The starting design is a 122-residue nanobody that sits against two helical stretches and the neighbouring loops of its target, an AsnC/Lrp ligand binding domain-containing transcription regulator from unclassified Theionarchaea.

Target sequence: MIKVFVILRTDCPDIYECADKATHVPGVIRSVPLYGEGDIMIEMLVKDLRQLKVRNRLLRVNPLVKNTQTFICMDEVKE

Starting design: QVQLQESGGGLVQPGGSLRLSCSASGSSINNYLMGWYRQALGKQRELVANIFNSGYTNYIDSVKGRFTISRDNAKNMVYLQMNSLKPEDTAVYFCNAQDTSDDAIDDDAYYWGQGTQVTVSS

Predicted starting complex, target first:
């Protein structure tokens, strides 16, 4: 499994509602509204990059999501 | 695979109502994000509304409060109730299914109906 973070840039009037809607996309572990205007951080697990493409499309089916930026995680720092 | 067939379009006066139906066959819609899109003459196809199996919905601003999308998974049906219709709603309406399963691949994730015409004319 590959861990990714996706930053959603949104026009959501209720950012908590939009963050909750994003949790219905398969593989989403957390959906966290960020300070600042309209941004949501998505943490998710995907099995490969092809599945990542499908999951990112599903994050954008809400028309209030205007842009996504995806970060694929390296190994975590231990200690 | 899923095949989609729309019905319920027609001619209606401004302020009127129509209910569109989308009948799915070939597969259950359980794992599909279902949606309605429309295409007016000379314009690009645009989302109208969609609905997850969980019941969560999205609407474009121009139809909020007037249109309601719903689904009946037992009957393999999706509906769009359109109230307070305006001339601007005139378009061909398309049913859409997007596979949300873990095994979905991007090129096979989309299915479209043939469309049904809605005309709102005074």
């Amino acid at each position: 499994m590959i861990k990714v973070f996706v930053i959603l840039r949104t026009d959501c009037p209720d950012i908590y509602e939009c963050a909750d809607k994003a949790t219905h996309v398969p593989g989403v572990i957390r959906s966290v509204p960020l300070y600042g205007e309209g941004d949501i951080m998505i943490e998710m697990l995907v099995k490969d990059l092809r599945q990542l493409k499908v999951r990112n499309r599903l994050l954008r089916v809400n028309p209030l999501v205007k842009n996504t930026q995806t970060f694929i995680c390296m190994d975590e720092v231990k200690e | 695979q899923v095949q989609l067939q729309e019905s319920g379009g027609g001619l209606v006066q401004p302020g009127g109502s129509l209910r569109l139906s989308c009948s799915a066959s070939g597969s259950s819609i359980n794992n599909y994000l279902m949606g309605w899109y429309r295409q007016a003459l000379g314009k690009q196809r645009e989302l109208v509304a969609n609905i997850f199996n969980s019941g969560y919905t999205n609407y474009i601003d121009s139809v909020k409060g007037r249109f309601t999308i719903s689904r009946d998974n037992a009957k393999n049906m999706v509906y769009l109730q359109m109230n307070s219709l305006k001339p601007e709603d005139t378009a061909v309406y398309f049913c859409n299914a997007q596979d949300t399963s873990d095994d979905a691949i991007d090129d096979d994730a989309y299915y479209w109906g043939q469309g049904t015409q809605v005309t709102v004319s005074s």

Numbering runs sequentially along each chain, without an antibody scheme. The binder's CDR2 loop hydrogen bonds to target Asp20, Lys21 and His24. Binder Leu33, Leu47, Phe52 and Asn58 gather around target Val61 to Pro63, while CDR3 reaches target Arg50, Arg55, Arg57 and Leu58. Every structure and outcome here is computed, and none has been tested in the laboratory. Each mutant is made from the incumbent, the best design so far, and compared with it.

What happens when Y56T and T57E alter neighbouring positions in CDR2?

Prediction: Computed binding stays about level, and neither edit is kept. Binder Thr56 loses the tyrosine's hydrogen bond to target Asp20 but forms one to His24, which may compensate. Binder Glu57 keeps the bond to target Lys21, which comes from its backbone.

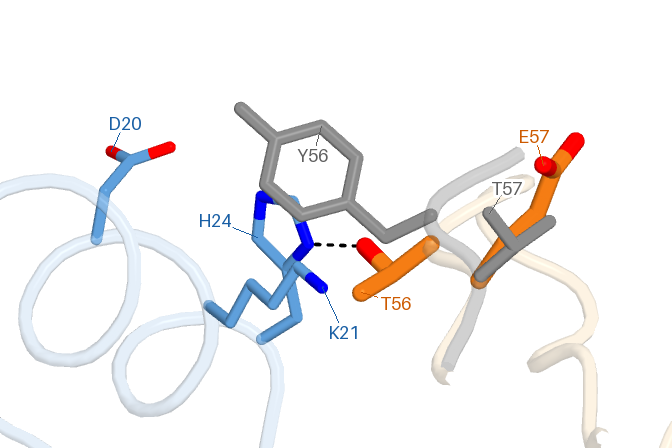
Y56T and T57E beside target Asp20, Lys21 and His24, with old side chains gray, new ones orange and target residues blue. The close-ups each come from a single predicted structure, whose polar contacts are dashed; some don't hold up in repeat predictions, and the text doesn't count them.

How does the design respond to N58W in CDR2 with Q98M in CDR3?

Prediction: Predicted affinity hardly moves, so the incumbent stays. Binder Trp58 adds contact with target Lys21, and Met98 settles against target Leu58 and Val61. Losses elsewhere may offset this, among them the hydrogen bond from binder Asn50 to the backbone of target Val61.

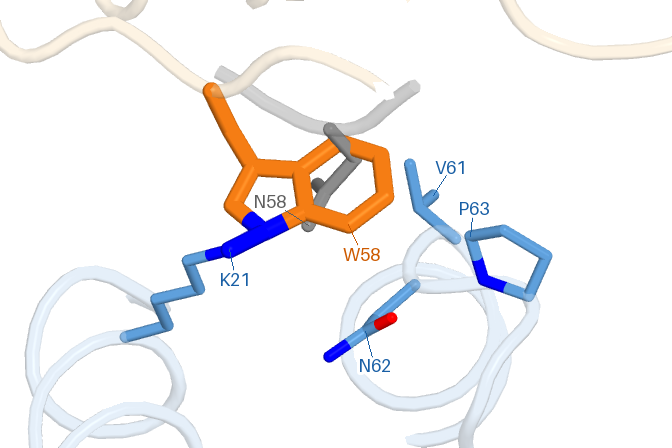
N58W near target Lys21, Val61, Asn62 and Pro63.

What does T57S, which removes a methyl group in CDR2, do alone?

Prediction: The mutant is about as good a predicted binder and is not adopted. Binder Ser57 loses the backbone hydrogen bond to target Lys21, while binder Ile60 gains contact with target Pro63. That bond appears dispensable here.

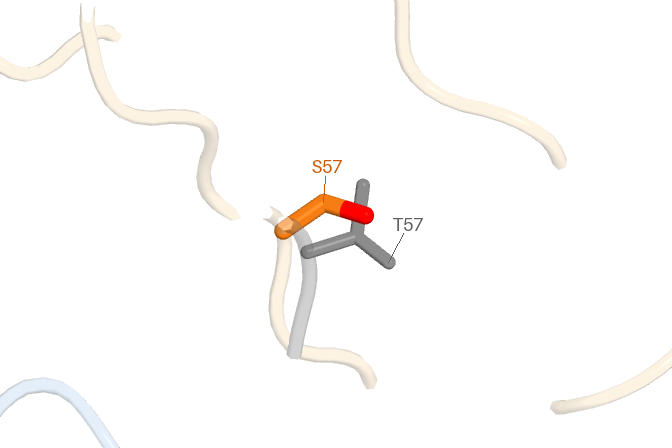
T57S, with no target residue near enough to be drawn.

What follows when S54V replaces a small polar CDR2 side chain with a nonpolar one?

Prediction: Computed binding holds steady, and the serine stays. Binder Val54 still rests against target His24 but has no hydroxyl to hydrogen bond with it. Binder Ile60 again picks up target Pro63, perhaps balancing the loss.

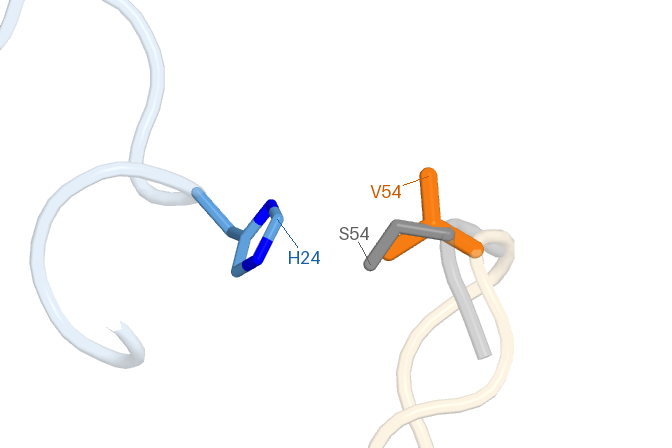
S54V beside target His24.

How do Y56F in CDR2 and Q98N in CDR3 fare together?

Prediction: Predicted affinity falls, and both edits are dropped. The mutant cannot be placed reliably on the target. Phenylalanine lacks the hydroxyl that lets binder Tyr56 bond to target Asp20, but the Thr56 mutant loses that bond without penalty. Shortening binder Gln98, which only grazes target Arg57, Leu58 and Val61, may also matter.

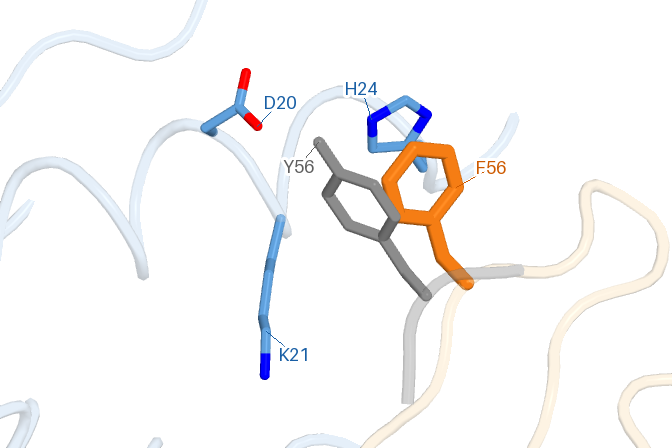
Y56F with target Asp20, Lys21 and His24.

What if S54D adds a negative charge to CDR2 while D102L removes one from CDR3?

Prediction: There is little change in computed binding, and the incumbent stands. Binder Asp54 still hydrogen bonds to target His24. Binder Leu102 gives up the salt bridge to target Arg55, but touches Pro26 and bonds through its backbone to Gln51 and Arg55. These and other new CDR3 contacts may make up for the lost charge pair.

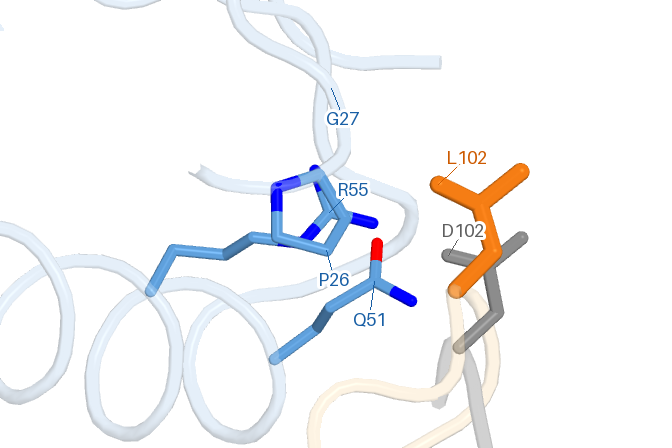
D102L among target Pro26, Gly27, Gln51 and Arg55.

What comes of two larger side chains, S54Y in CDR2 and A109K in CDR3?

Prediction: This is a poorer predicted binder, and it is set aside. Its position on the target is uncertain, so explanations are tentative. Tyrosine may be bulky for the spot where binder Ser54 meets target His24, and binder Lys109 may be repelled by target Arg57, which the alanine just brushes.

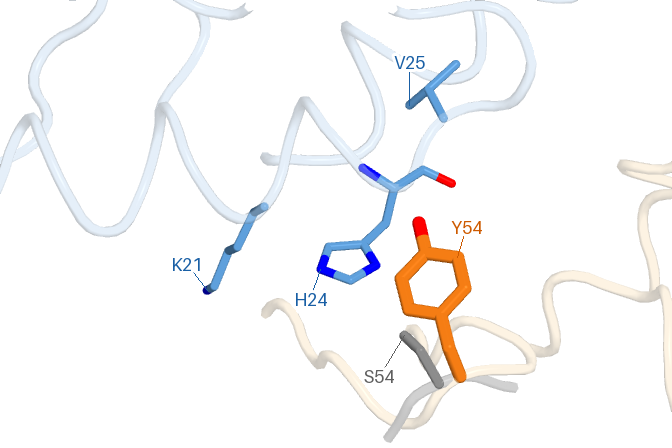
S54Y near target Lys21, His24 and Val25.

Does it matter if D103E lengthens an acidic side chain in CDR3?

Prediction: Predicted affinity is essentially unchanged, and the edit is not kept. Binder Asp103 scarcely reaches target Lys47, whereas Glu103 forms a salt bridge with it. Surface charge pairs often yield little because water already stabilizes both partners, which may be the case here.

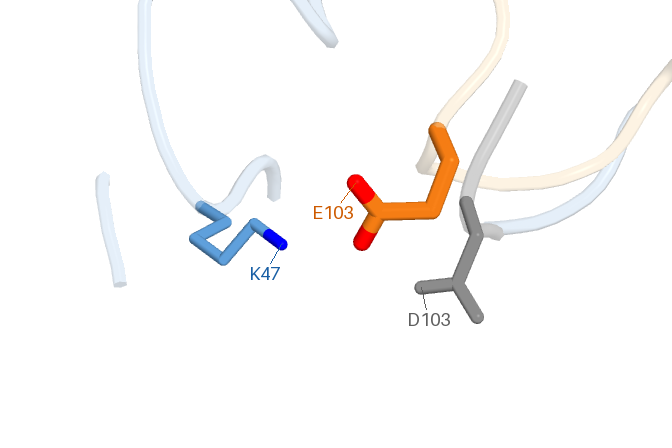
D103E beside target Lys47.

What is the effect of adding hydroxyls through F52Y in CDR2 and I105T in CDR3?

Prediction: Computed binding goes up, and this mutant becomes the incumbent. Binder Tyr52 stays against target Val61 but loses His24. Binder Thr105 gives up the isoleucine's contact with target Arg50 and only skims Val54. These contacts do not explain the gain, and neither edit can be credited alone.

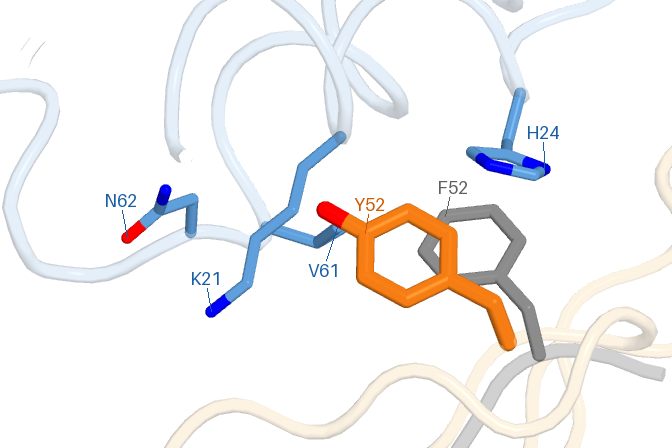
F52Y with target Lys21, His24, Val61 and Asn62.

How does this incumbent take L33G in CDR1 with D102P in CDR3?

Prediction: Predicted affinity falls sharply, and the pair is rejected. No dependable complex emerges. Glycine removes the side chain that binder Leu33 lays against target Val61. Proline removes the charge pairing binder Asp102 with target Arg55 and restricts a backbone that bonds to target Gln51. Since leucine is tolerated at 102 earlier, lost charge alone seems an unlikely cause.

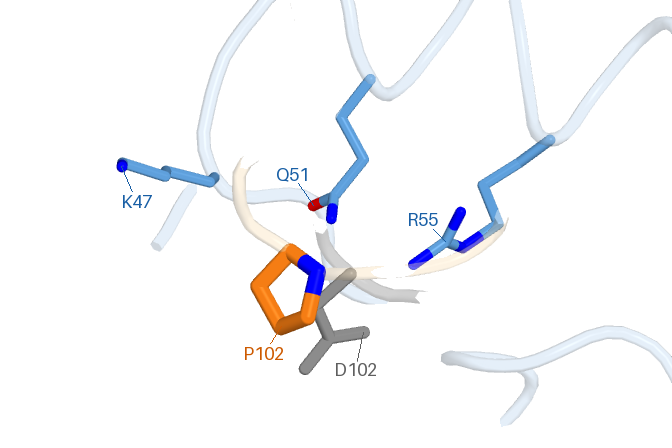
D102P near target Lys47, Gln51 and Arg55.

What happens when Y52L and S54Y move an aromatic ring along CDR2?

Prediction: Computed binding goes down, leaving the incumbent in place. Binder Leu52 makes no consistent contact where tyrosine meets target Val61. Binder Tyr54 touches target His24 without the serine's hydrogen bond. Either loss could contribute.

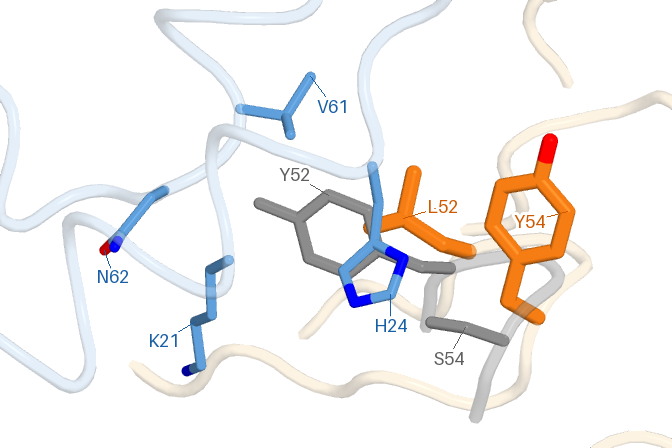
Y52L and S54Y beside target Lys21, His24, Val61 and Asn62.

What does the single edit A104P do in CDR3?

Prediction: It makes a far poorer predicted binder and is discarded. Binder Ala104 has only a glancing contact with target Val54, yet the mutant finds no convincing placement. Proline restricts the backbone and removes an amide hydrogen, so a disturbed loop shape is a plausible cause.

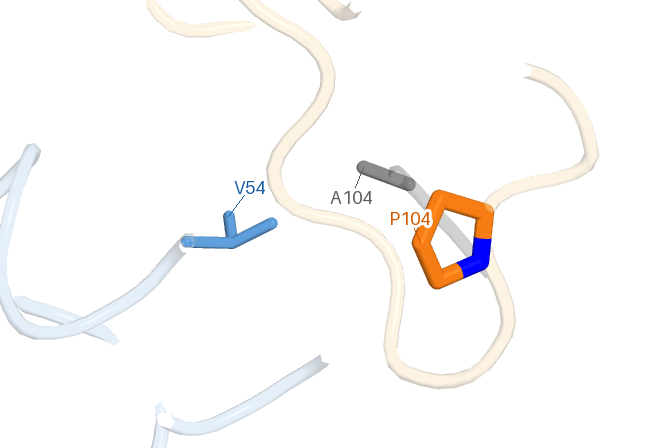
A104P next to target Val54.

How do Y56W and Y59L, both in CDR2, work out?

Prediction: Predicted affinity falls, and neither edit carries forward. The mutant's binding geometry is unclear. In the incumbent, binder Tyr56 bonds to target Asp20 and lies against Lys21 and His24, a site tryptophan may fit poorly. Binder Tyr59 hardly meets target Pro63, but it could help support the loop.

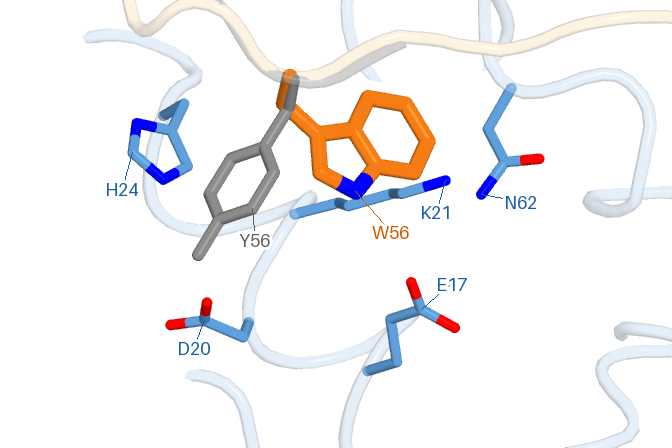
Y56W, laid onto the incumbent's pose, with target Glu17, Asp20, Lys21, His24 and Asn62.

What if Y52A shrinks one CDR2 side chain while N58Y enlarges another?

Prediction: Computed binding goes down steeply, and the incumbent remains. The mutant has no trustworthy arrangement on the target. Alanine probably cannot reach target Val61 as binder Tyr52 does. Replacing binder Asn58 also risks its hydrogen bond to target Lys21 and its fit against Asn62 and Pro63, although tryptophan is accommodated there earlier.

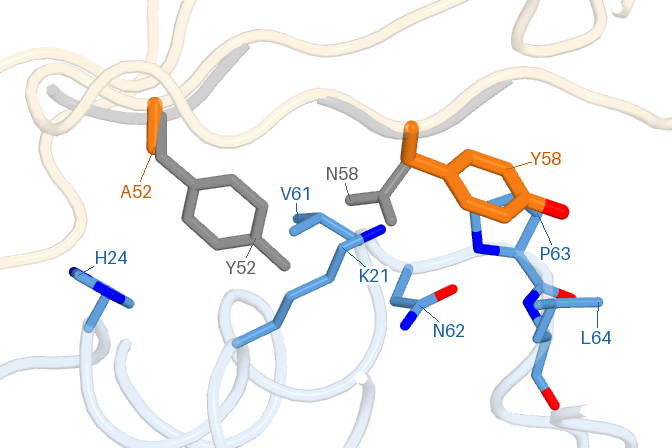
N58Y and Y52A, overlaid on the incumbent's pose, near target Lys21, His24 and Val61 to Leu64.

What does Y52R do on its own in CDR2?

Prediction: The result is a much poorer predicted binder, which is not kept. Its contacts are too uncertain to read. A flexible, charged arginine is probably a poor substitute for a ring against nonpolar target Val61, especially with positive target Lys21 nearby.

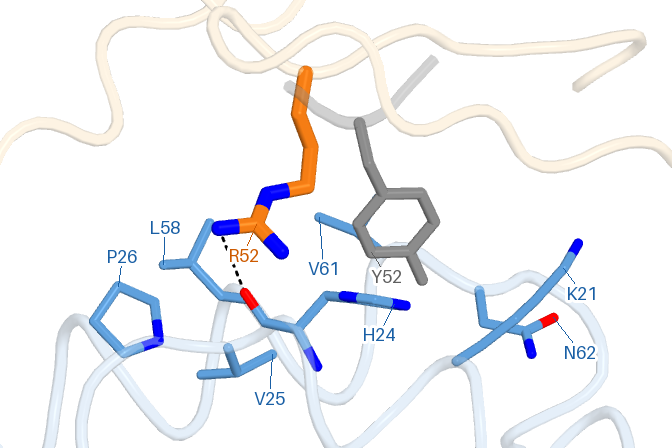
Y52R among target residues including Lys21, His24, Leu58 and Val61.

What follows from pairing Y52A in CDR2 with A109G in CDR3?

Prediction: Predicted affinity falls a long way, and both edits are dropped. Again no clear binding mode appears. Losing the ring against target Val61 fits the other results at binder position 52. Still, glycine could loosen CDR3, even though binder Ala109 only grazes target Arg57.

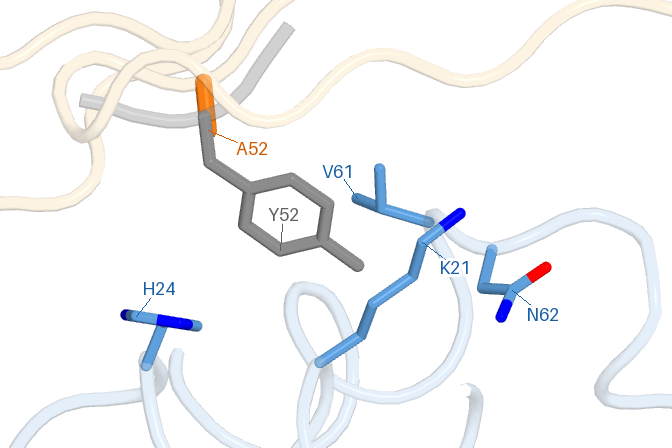
Y52A with target Lys21, His24, Val61 and Asn62.

How does CDR3 respond when A104G removes a methyl group?

Prediction: Computed binding goes down greatly, so the alanine stays. The mutant cannot be positioned with confidence, and the faint contact of binder Ala104 with target Val54 seems too small to account for that. With both flexible glycine and rigid proline faring badly, this position probably helps set the loop's shape.

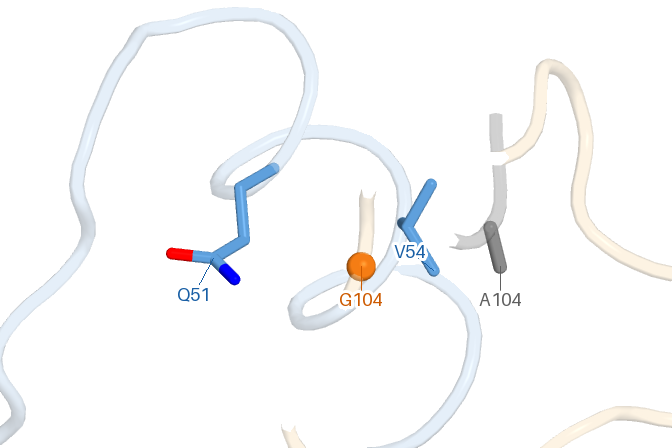
A104G near target Gln51 and Val54.

What happens when T100F puts an aromatic ring into CDR3?

Prediction: Predicted affinity rises sharply, making this the new incumbent. Binder Thr100 rests only on target Leu58, whereas Phe100 reaches His24, Val25, Leu58 and Val61. Binder Tyr52 also gains contact with target Lys21. The gain belongs to this one edit, and likely comes from covering a mostly nonpolar patch that threonine is too small to fill.

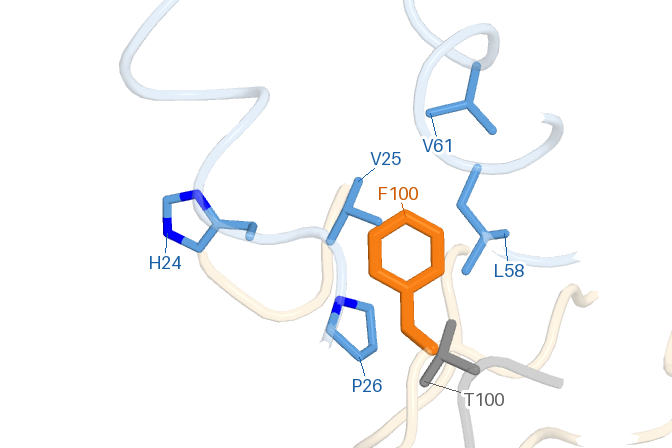
T100F among target His24, Val25, Pro26, Leu58 and Val61.

What do A104N and Y110R do together in CDR3?

Prediction: The mutant is a better predicted binder, and both edits are kept. Binder Asn104 only brushes target Gln51 and Val54. Binder Arg110 lies against target Arg57 as the tyrosine did, bringing like charges close, which is normally unfavorable. Shifts elsewhere may outweigh this: binder Asp107 gains a salt bridge to target Arg57, binder Thr105 meets target Gln51, and binder Phe100 trades target His24 for Pro26. The two edits' contributions cannot be separated.

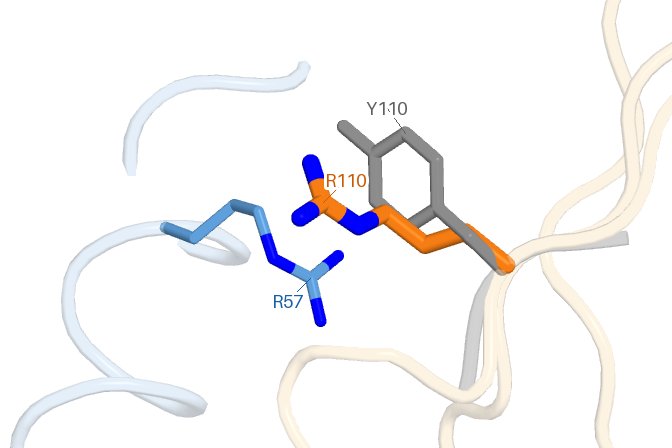
Y110R beside target Arg57.

The best design overall carries F52Y, T100F, A104N, I105T and Y110R. It is a far better predicted binder than the start, and its interface is modelled with confidence.

Final design: QVQLQESGGGLVQPGGSLRLSCSASGSSINNYLMGWYRQALGKQRELVANIYNSGYTNYIDSVKGRFTISRDNAKNMVYLQMNSLKPEDTAVYFCNAQDFSDDNTDDDARYWGQGTQVTVSS

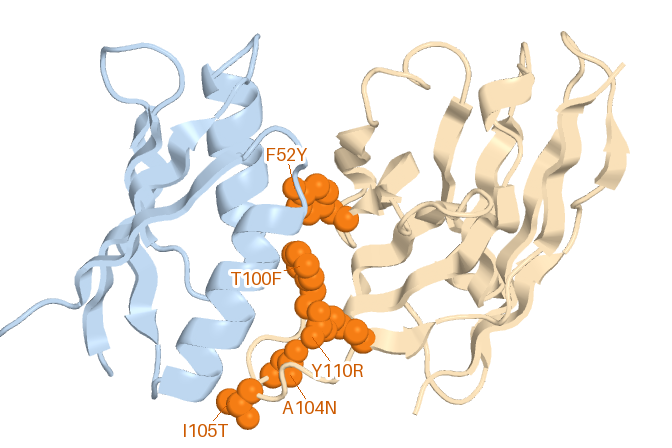
The whole final complex, with the target pale blue, the binder pale orange and side chains that differ from the start as orange spheres.

The predictions favor a binder that covers the target's nonpolar patch of Val25, Pro26, Leu58 and Val61. Phenylalanine at binder position 100 gives the clearest gain. Position 52 also appears to need an aromatic ring, since every mutant with leucine, alanine or arginine there is a poorer predicted binder. Binder Leu33 and Leu47 extend the nonpolar contact over target Val61 and Pro63.

Around this core, the favored design keeps polar CDR2 contacts: binder Tyr56 with target Asp20, binder Ser54 with target His24, and binder Thr57 and Asn58 with target Lys21. Some of these bonds can be exchanged or lost at little computed cost. In CDR3, the backbone of binder Asp102 bonds to target Gln51 and Arg55, and acidic binder Asp107 pairs with target Lys53 and Arg57, though an extra salt bridge to target Lys47 brings no clear predicted benefit.

The predictions argue against glycine or proline at binder position 104, where alanine and asparagine are both accommodated. They also caution against tyrosine at 54, phenylalanine or tryptophan at 56, glycine at 33, proline at 102 and replacing Ala109, although these appear only in paired edits. Above all, they favor aromatic rings on the nonpolar patch, with polar partners around its rim and a CDR3 backbone that can hold its shape.